User: The target is a single-stranded DNA-binding protein from Oscillospiraceae, and the binder is a 66-residue minibinder.
Target sequence: MNSVNIMGRIATDLTLRPVRSSAGVVLNFRVAVDRYAGGGKVTDFIRCTAWGKTAERICTYLTKGNMIAISGSLTTGEYIDRNNIRRFTTDVFVKDFYFTGDKFRRSNEQNSPVYDDLSDFEEV
Starting binder: DELEAAVREAVADSPNLFYEEDGGEQYVALRMEDLEGRPLSFRFNITDYTPDQARALVAEIKRSIQ

Predicted complex (target, then binder):
Amino acid sequence: MNSVNIMGRIATDLTLRPVRSSAGVVLNFRVAVDRYAGGGKVTDFIRCTAWGKTAERICTYLTKGNMIAISGSLTTGEYIDRNNIRRFTTDVFVKDFYFTGDKFRRSNEQNSPVYDDLSDFEEV
Amino acid sequence: DELEAAVREAVADSPNLFYEEDGGEQYVALRMEDLEGRPLSFRFNITDYTPDQARALVAEIKRSIQ
């Protein structure tokens, strides 16, 4: 059983990355999830990955700072960074996402996915 | 085994999806390349899945990448 459910605020800019596959695009982002530990509130930044139509829909409806709820699974990944170094990751693969209580995305970025060819993964 | 056969059948029509074994564990793998041809991959550990659970995972991945 590999099931993950998180809810938090999108902590990074959302930039679709084109890929050579049926998916067409990959979206990597972080979700800020608050929890309480002995001395107060601690924020965990959870790496998330979405592909294809799901990635496009996230960028269409949401932006940095919006609340998102994610249902998905842990996936392990690897990529070659811009310094030609192999990197290994553990991400939440987004199966489904939900948004409530937040305003719809900003009007000047509506329906315009942003593509970025700088690197495979966005860093916070 | 039944898990391997289920996954191989489920991924057969998908050029970026594979059954993989590594270190005694079983995986569904999604393999991609960026526009410069650099590899990008993702693995889901399915070692303890039933065949039906693995089929469901493959269907979820397919739905995501369509």
């Amino acid at each position: 059983m590999n099931s993950v459910n998180i809810m938090g605020r999108i902590a990074t800019d959302l930039t679709l990355r084109p890929v050579r596959s049926s998916a067409g695009v990959v979206l990597n982002f972080r979700v800020a999830v608050d929890r309480y530990a002995g001395g107060g509130k601690v924020t965990d930044f959870i790496r998330c990955t979405a592909w294809g139509k799901t990635a496009e829909r996230i960028c269409t409806y949401l932006t940095k700072g919006n609340m998102i709820a994610i249902s998905g699974s842990l996936t392990t990944g690897e990529y070659i960074d811009r310094n030609n170094i192999r990197r290994f990751t553990t991400d939440v693969f987004v199966k489904d996402f939900y948004f409530t209580g937040d305003k719809f995305r900003r009007s000047n970025e509506q329906n315009s996915p942003v593509y970025d060819d700088l690197s495979d993964f966005e860093e916070v | 085994d039944e898990l391997e056969a289920a996954v191989r059948e489920a991924v057969a029509d998908s050029p970026n999806l594979f059954y993989e074994e590594d270190g005694g564990e079983q995986y569904v793998a999604l393999r991609m390349e960026d526009l410069e041809g650099r590899p990008l991959s993702f693995r889901f550990n399915i070692t303890d899945y039933t065949p039906d659970q693995a089929r469901a995972l493959v269907a979820e991945i397919k739905r995501s990448i369509q």
Structures and outcomes alike are computed, with each effect judged from the modelled interface and none of it measured. Evaluate how F44I/S64K affects this binder compared with the running best, which for now is the starting design.

Expert: It probably underperforms the running best, by a plain margin, so the start stays. In the running best, the binder's Phe44, on strand 3, packs against the target's Trp51, Ser73, Thr75 and Phe93, while Ser64, on helix 2, rests on Phe93. The mutant has no reliable predicted placement, so its new contacts can't be read. One likely factor is that isoleucine lacks the aromatic ring Phe44 offers, though the two replacements aren't separated.

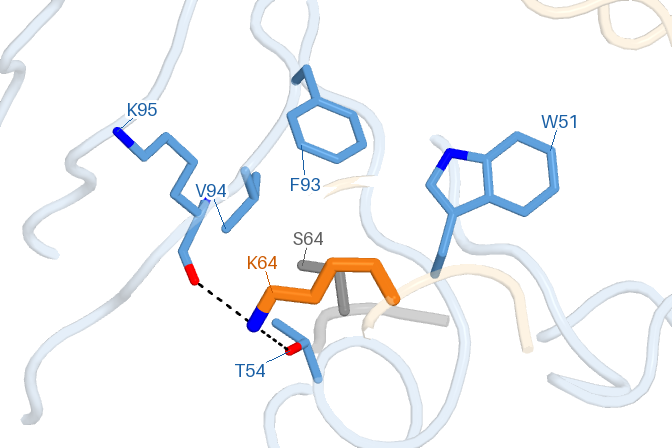
S64K in close-up with the target's Trp51, Thr54, Phe93, Val94 and Lys95; the old side chain is gray, the new one orange and the target blue. These views use one predicted model apiece and draw its polar contacts as dashes; the text goes by what most predictions agree on, which may be fewer bonds.

User: Does the D34E/F44Y mutant show enhanced affinity over the running best?

Expert: No, diminished: predicted affinity falls far below the running best, which is kept. The binder's Asp34, at strand 2, has only slight contact with the target's Pro18, Val19 and Arg20. Phe44 has the larger role, against Trp51, Ser73, Thr75 and Phe93. The model doesn't settle on a dependable pose for the mutant. Glutamate keeps the negative charge, so the tyrosine's added polar hydroxyl at a largely hydrophobic contact is a plausible problem, but not an isolated one.

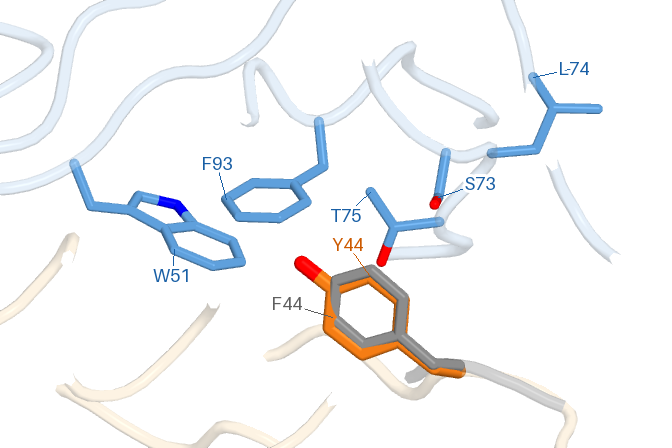
F44Y, laid onto the earlier design's pose, with the target's Trp51, Ser73, Leu74, Thr75 and Phe93.

User: I'm worried F42H/F44Y might wreck binding. Should I be?

Expert: Yes, binding is predicted to worsen, and by a lot; the start remains the running best. Both residues are on the binder's strand 3. Phe42 packs on the target's Thr49 and Trp51, next to Phe44's contacts with Trp51, Ser73, Thr75 and Phe93. With the mutant's pose uncertain, what replaces them is unknown. Both replacements add polarity where phenylalanine had none, which may weaken the packing. The pair can't tell us which matters more.

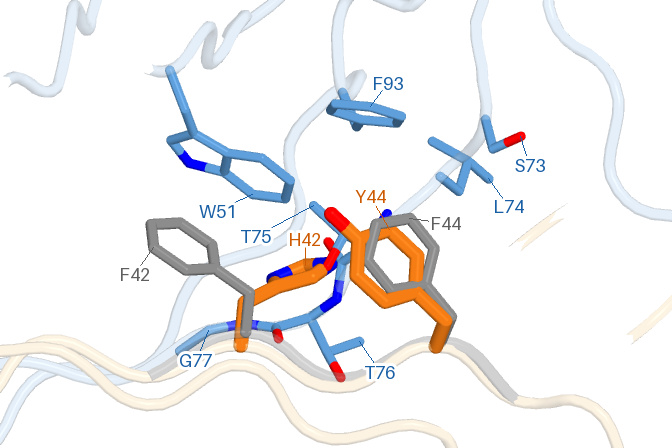
F42H and F44Y, laid onto the earlier design's pose, with the target's Trp51, Ser73, Leu74, Thr75, Thr76, Gly77 and Phe93.

User: If the binder carried R38H/Y49R, would its binding to the target get stronger?

Expert: No, it is predicted to weaken instead, plainly, so nothing is carried forward. The binder's Arg38, on strand 3, packs on the target's Ile80, and Tyr49, in a loop, packs on Asn2. No clear arrangement emerges for the mutant. Arginine at 49 gives up tyrosine's aromatic surface, which may cost the contact with Asn2, but the share owed to each replacement is unknown.

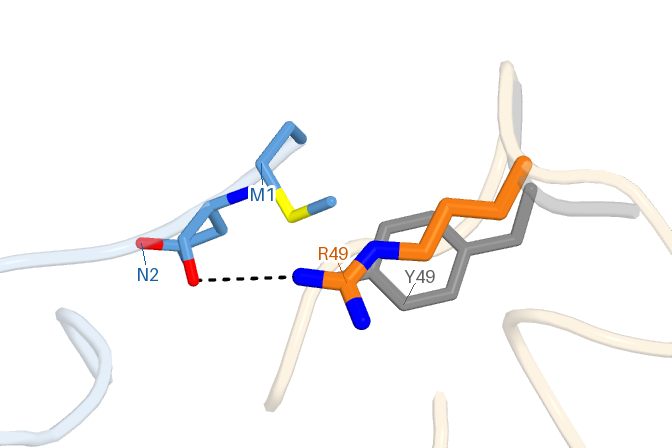
Y49R with the target's Met1 and Asn2.

User: Evaluate how L30I/F42N affects this binder compared with the running best.

Expert: It probably outperforms the running best, by a plain margin, and both replacements are carried forward. On the binder's strand 2, Leu30 packs on the target's Trp51; Ile30 keeps that and adds Phe93. On strand 3, Asn42 still packs on Thr49 and Trp51, adds Thr75, and its side chain hydrogen-bonds to Trp51 and Thr75. Those bonds are a likely gain, since phenylalanine's side chain can't make them. Phe44 does lose its packing on Trp51, and the credit can't be divided between the two replacements.

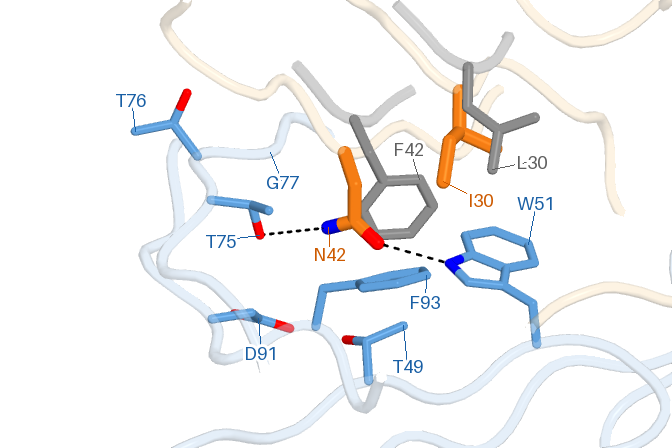
L30I and F42N with the target's Thr49, Trp51, Thr75, Thr76, Gly77, Asp91 and Phe93.

User: With Ile30 and Asn42 in the running best, does the L40F/S64N mutant show enhanced affinity over it?

Expert: No, diminished, with a large predicted loss; the running best is unchanged. The binder's Leu40, on strand 3, makes only light contact with the target's Arg17, Val19, Val26, Trp51 and Glu78. Ser64 does more: it packs on Phe93, and its side chain hydrogen-bonds to Thr54 and to the backbone of Val94, while its own backbone also bonds to Thr54. The mutant's interface is too uncertain to compare. Both new side chains are bulkier, which may disturb a close fit.

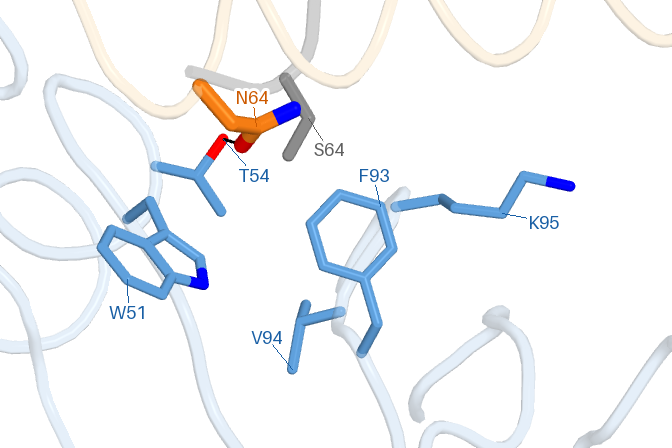
S64N with the target's Trp51, Thr54, Phe93, Val94 and Lys95.

User: I'm worried D34V/F44Y might wreck binding. Should I be?

Expert: Yes, binding is predicted to worsen greatly, and the mutant is dropped. In the running best, the binder's Asp34 uses its backbone to hydrogen-bond to the target's Arg20, and Phe44 packs on Ser73, Thr75 and Phe93. The mutant can't be placed with confidence. Tyrosine's polar hydroxyl is again a reasonable suspect, because F44Y also appears in the large predicted losses with D34E and F42H. It has never been tried alone, however.

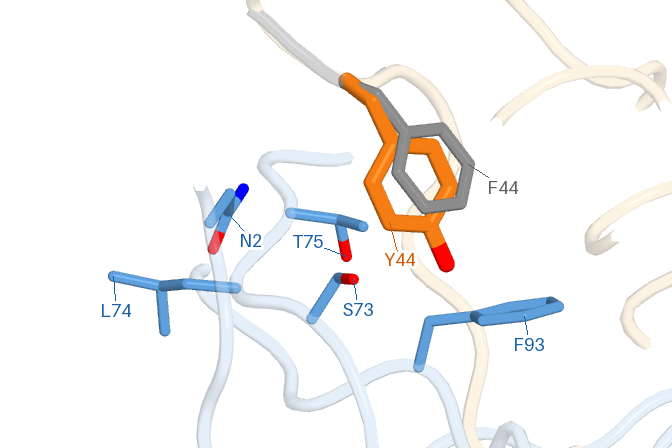
F44Y, laid onto the earlier design's pose, with the target's Asn2, Ser73, Leu74, Thr75 and Phe93.

User: If the binder carried R38Q/R43N, would its binding to the target get stronger?

Expert: No, binding is predicted to stay about the same, and the running best isn't replaced. Both positions are on the binder's strand 3. Gln38 still grazes the target's Ile80, losing a light touch on Asp81. Asn43 keeps the backbone pairing with Thr76 and adds packing there, plus a side-chain hydrogen bond to Thr76's backbone. Elsewhere, Ser64 loses its side-chain bonds to Thr54 and Val94's backbone. These gains and losses may roughly cancel.

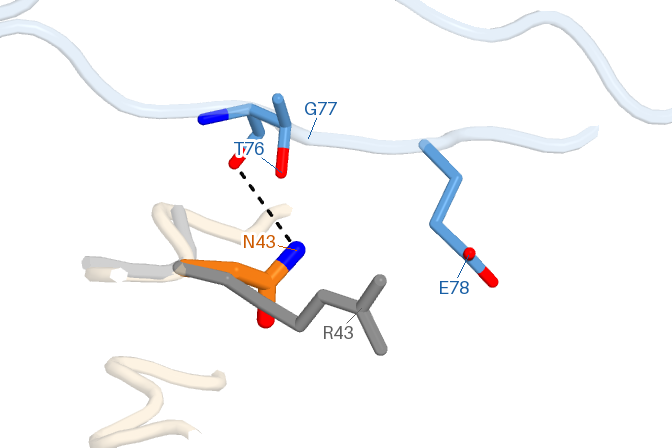
R43N with the target's Thr76, Gly77 and Glu78.

User: Evaluate how P39V/S64E affects this binder compared with the running best.

Expert: It probably underperforms the running best, plainly, so it isn't adopted. Val39, on the binder's strand 3, keeps proline's light contacts with the target's Glu78, Tyr79 and Ile80. On helix 2, Glu64 still bonds to Thr54 and packs on Phe93, and it gains packing on Lys95. But the backbone bond to Thr54 and the side-chain bond to Val94's backbone are gone. Glutamate's larger side chain may not fit as serine does, even with a favorable charge near Lys95.

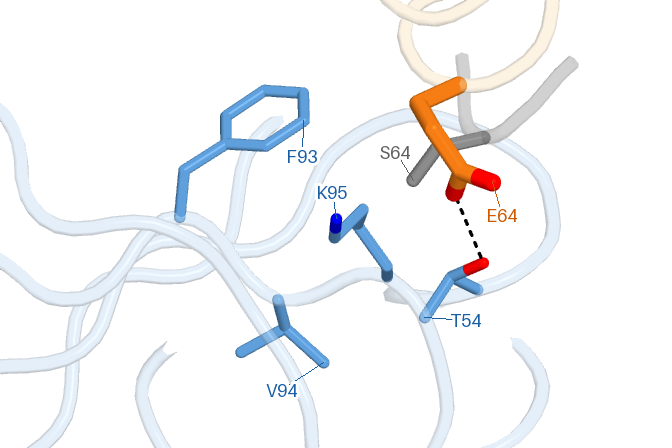
S64E with the target's Thr54, Phe93, Val94 and Lys95.

User: Does the P39I/I61V mutant show enhanced affinity over the running best?

Expert: No, diminished: the predicted loss is plain, and the running best stays. Ile39 touches only the target's Glu78, where the binder's Pro39 also brushes Tyr79 and Ile80. Val61, on helix 2, still packs on Phe93. Nearby, Ser41 loses a side-chain bond to Glu78's backbone and Asn42 loses its bond to Thr75. Those lost polar contacts fit the decline, but which replacement causes them is unclear.

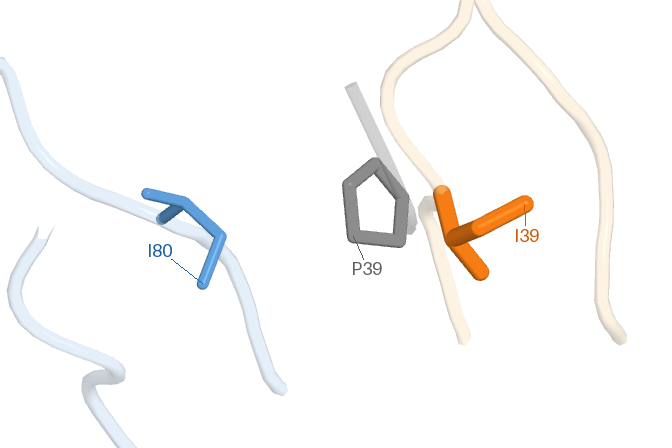
P39I with the target's Ile80.

User: I'm worried N16V/M32D might wreck binding. Should I be?

Expert: No, it is predicted to enhance binding, and by a large margin; both replacements join the running best. The binder's Met32, on strand 2, packs on the target's Val19, Ser21, Ala23 and Trp51. Asp32 gives up Ala23 but keeps the rest, and its side chain hydrogen-bonds to both the backbone and the side chain of Ser21. An acidic group can make such bonds and methionine's hydrophobic chain is poorly suited to them, which probably helps. Val16, in a loop, keeps only a light touch on Ser21. Its share of the gain is unknown.

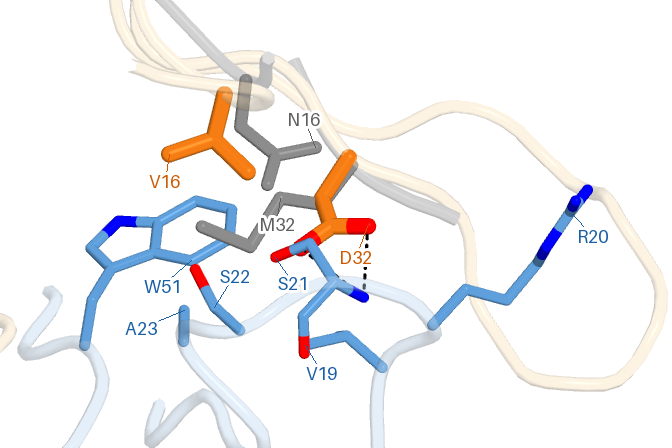
N16V and M32D with the target's Val19, Arg20, Ser21, Ser22, Ala23 and Trp51.

User: Now that Val16 and Asp32 are included, would P15R/S41N make the binder's hold on the target stronger?

Expert: No, it is predicted to weaken instead, and severely, so the running best stands. The binder's Pro15, in a loop, lightly touches the target's Ser22. Ser41, on strand 3, pairs backbone to backbone with Glu78. The mutant yields no pose worth reading. Asparagine is larger than serine and might disturb that strand pairing, but P15R could equally be responsible.

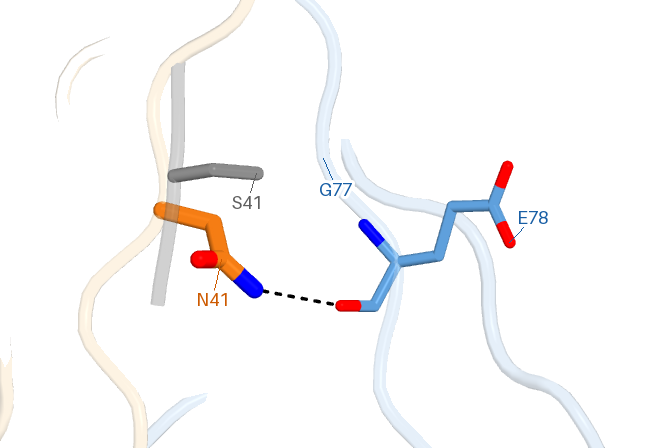
S41N with the target's Gly77 and Glu78.

User: Evaluate how R38Y/R63Y affects this binder compared with the running best.

Expert: It probably underperforms the running best by a wide margin, and is left out. The binder's Arg63, on helix 2, forms a salt bridge with the target's Asp96, while Arg38 only grazes Ile80, Asp81 and Arg82. The mutant's contacts can't be trusted. Still, tyrosine lacks arginine's positive charge, so the salt bridge to Asp96 can't survive, and that is a likely part of the loss.

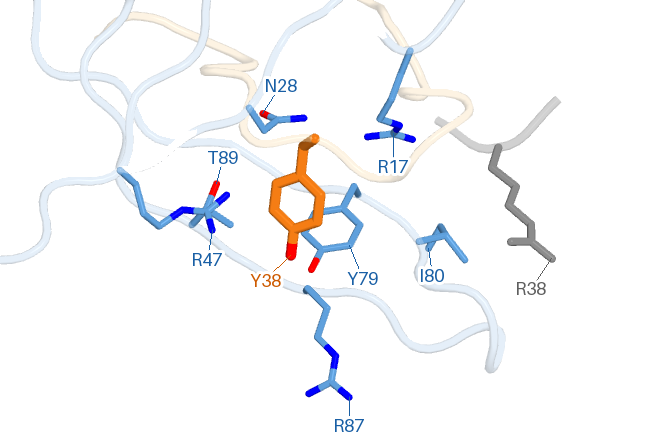
R38Y, laid onto the earlier design's pose, with the target's Arg17, Asn28, Arg47, Tyr79, Ile80, Arg87 and Thr89.

User: Does the I30N/E60Q mutant show enhanced affinity over the running best?

Expert: No, diminished, with a large predicted drop; neither replacement is kept. The binder's Ile30 packs on the target's Trp51, and Glu60, on helix 2, packs on Lys95 and forms a salt bridge with it. No firm pose is predicted for the mutant. Each replacement removes something suited to its partner: asparagine is polar where Ile30 is hydrophobic, and glutamine has no charge to offer Lys95. Either or both may matter.

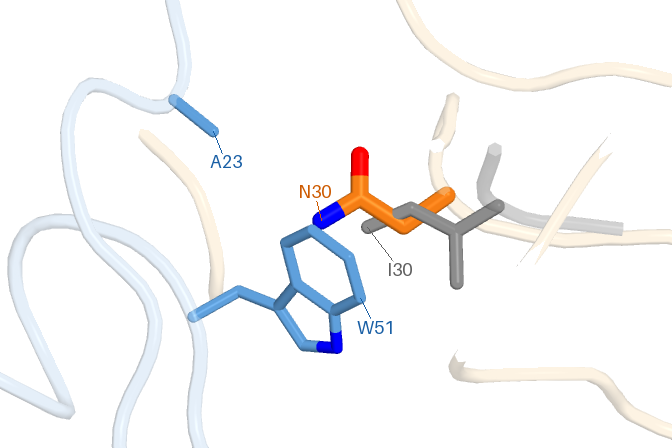
I30N, laid onto the earlier design's pose, with the target's Ala23 and Trp51.

User: I'm worried I30L/L40K might wreck binding. Should I be?

Expert: Yes, binding is predicted to worsen, plainly though not drastically, and the running best holds. Leu30 packs on the target's Trp51 and adds Phe93. Lys40 packs on Tyr79 and hydrogen-bonds to Asn28, but it brings a positive charge close to Arg17 and Arg47, a likely source of repulsion. Asp32 also loses both its bonds to Ser21. The new contacts evidently don't compensate in the prediction.

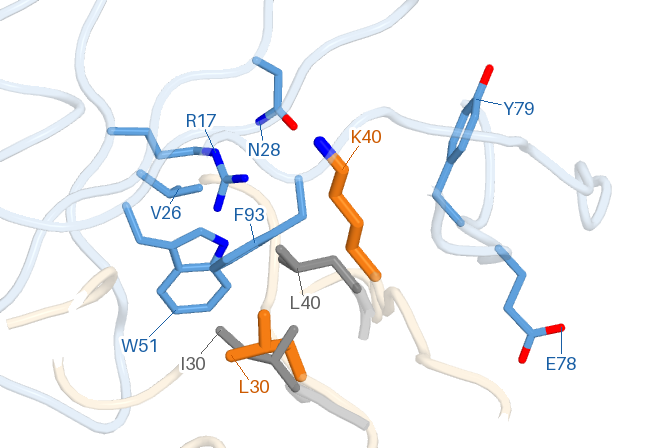
I30L and L40K with the target's Arg17, Val26, Asn28, Trp51, Glu78, Tyr79 and Phe93.

User: If the binder carried I30F/I61L, would its binding to the target get stronger?

Expert: No, it is predicted to weaken instead, by a large amount, so both isoleucines stay. In the running best, the binder's Ile30 packs on the target's Trp51 and Ile61 packs on Phe93. The mutant's placement is unresolved. Both replacements remain hydrophobic, so polarity isn't the issue; phenylalanine's greater bulk at 30 may be, though I61L isn't ruled out.

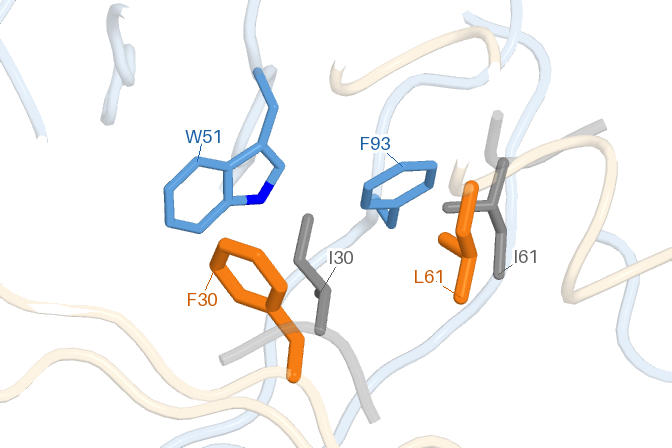
I30F and I61L with the target's Trp51 and Phe93.

User: Evaluate how S41Y/R43M affects this binder compared with the running best.

Expert: It probably underperforms the running best, and heavily, so it goes no further. On strand 3, the binder's Ser41 and Arg43 pair through their backbones with the target's Glu78 and Thr76. Side-chain replacements don't remove those backbone groups, so the known contacts don't directly explain the loss, and the mutant's own pose is unclear. Tyrosine's bulk at 41 may disturb the pairing, a reading that would also suit S41N.

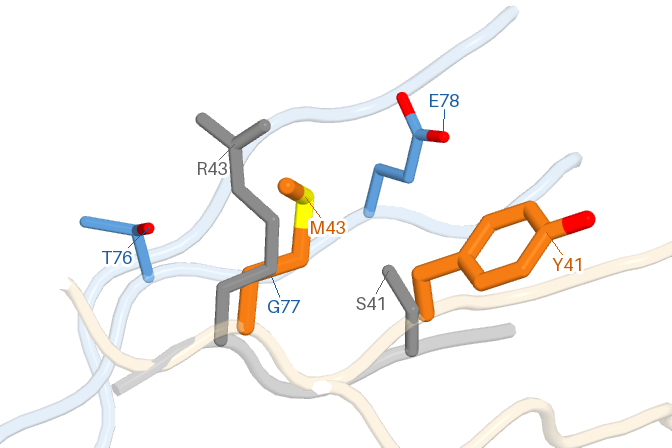
S41Y and R43M, laid onto the earlier design's pose, with the target's Thr76, Gly77 and Glu78.

User: Does the I30L/N42H mutant show enhanced affinity over the running best?

Expert: No, diminished, and the predicted loss is large; the running best is retained. Leu30 again packs on the target's Trp51 and Phe93. His42 packs on Thr49, Trp51, Thr75 and Asp91 and keeps the hydrogen bond to Thr75, but loses Asn42's bond to Trp51. That loss may contribute, yet the mutant gains packing overall, so the contacts don't really explain so large a drop.

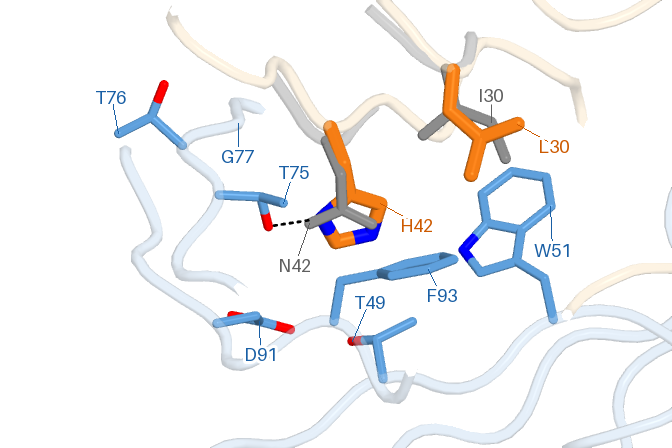
I30L and N42H with the target's Thr49, Trp51, Thr75, Thr76, Gly77, Asp91 and Phe93.

User: Which design is the overall best, and what does this target want from a binder?

Expert: The overall best is the start with N16V/L30I/M32D/F42N, predicted to bind far better than the start itself.
Final binder: DELEAAVREAVADSPVLFYEEDGGEQYVAIRDEDLEGRPLSNRFNITDYTPDQARALVAEIKRSIQ

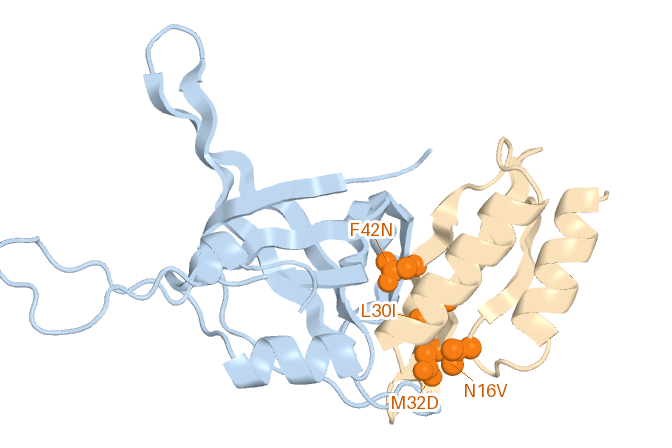
The whole final complex, with the target pale blue, the binder pale orange and the side chains that differ from the start as orange spheres.

The predictions favor a binder that joins hydrophobic packing to well-placed polar contacts. At the center, Ile30 packs on the target's Trp51, and Phe44 on Ser73, Thr75 and Phe93. Position 30 seems to want a compact hydrophobic side chain: mutants with asparagine, phenylalanine or a return to leucine all fare worse, though always with a second replacement. Position 44 appears to favor plain phenylalanine, since every mutant with isoleucine or tyrosine there loses.

Around that core, small polar or acidic side chains look useful. Asn42 reaches Trp51 and Thr75, and Asp32 reaches Ser21; each arrived in a winning pair, so its separate worth is unproven. Ser64 bonds to Thr54 and Val94's backbone, and mutants with lysine, asparagine or glutamate there all do worse. Ser41 is best left small, as far as its two paired trials show.

Charge should match the target's: Glu60 faces Lys95 and Arg63 faces Asp96, while a lysine at 40 sits near Arg17 and Arg47 in a weaker mutant. Position 43 seems more tolerant, as asparagine is neutral overall alongside R38Q, though methionine appears in a poor pair. The predictions advise against added bulk at 41 or 64, polarity at 30 or 44, and positive charge near the target's arginines.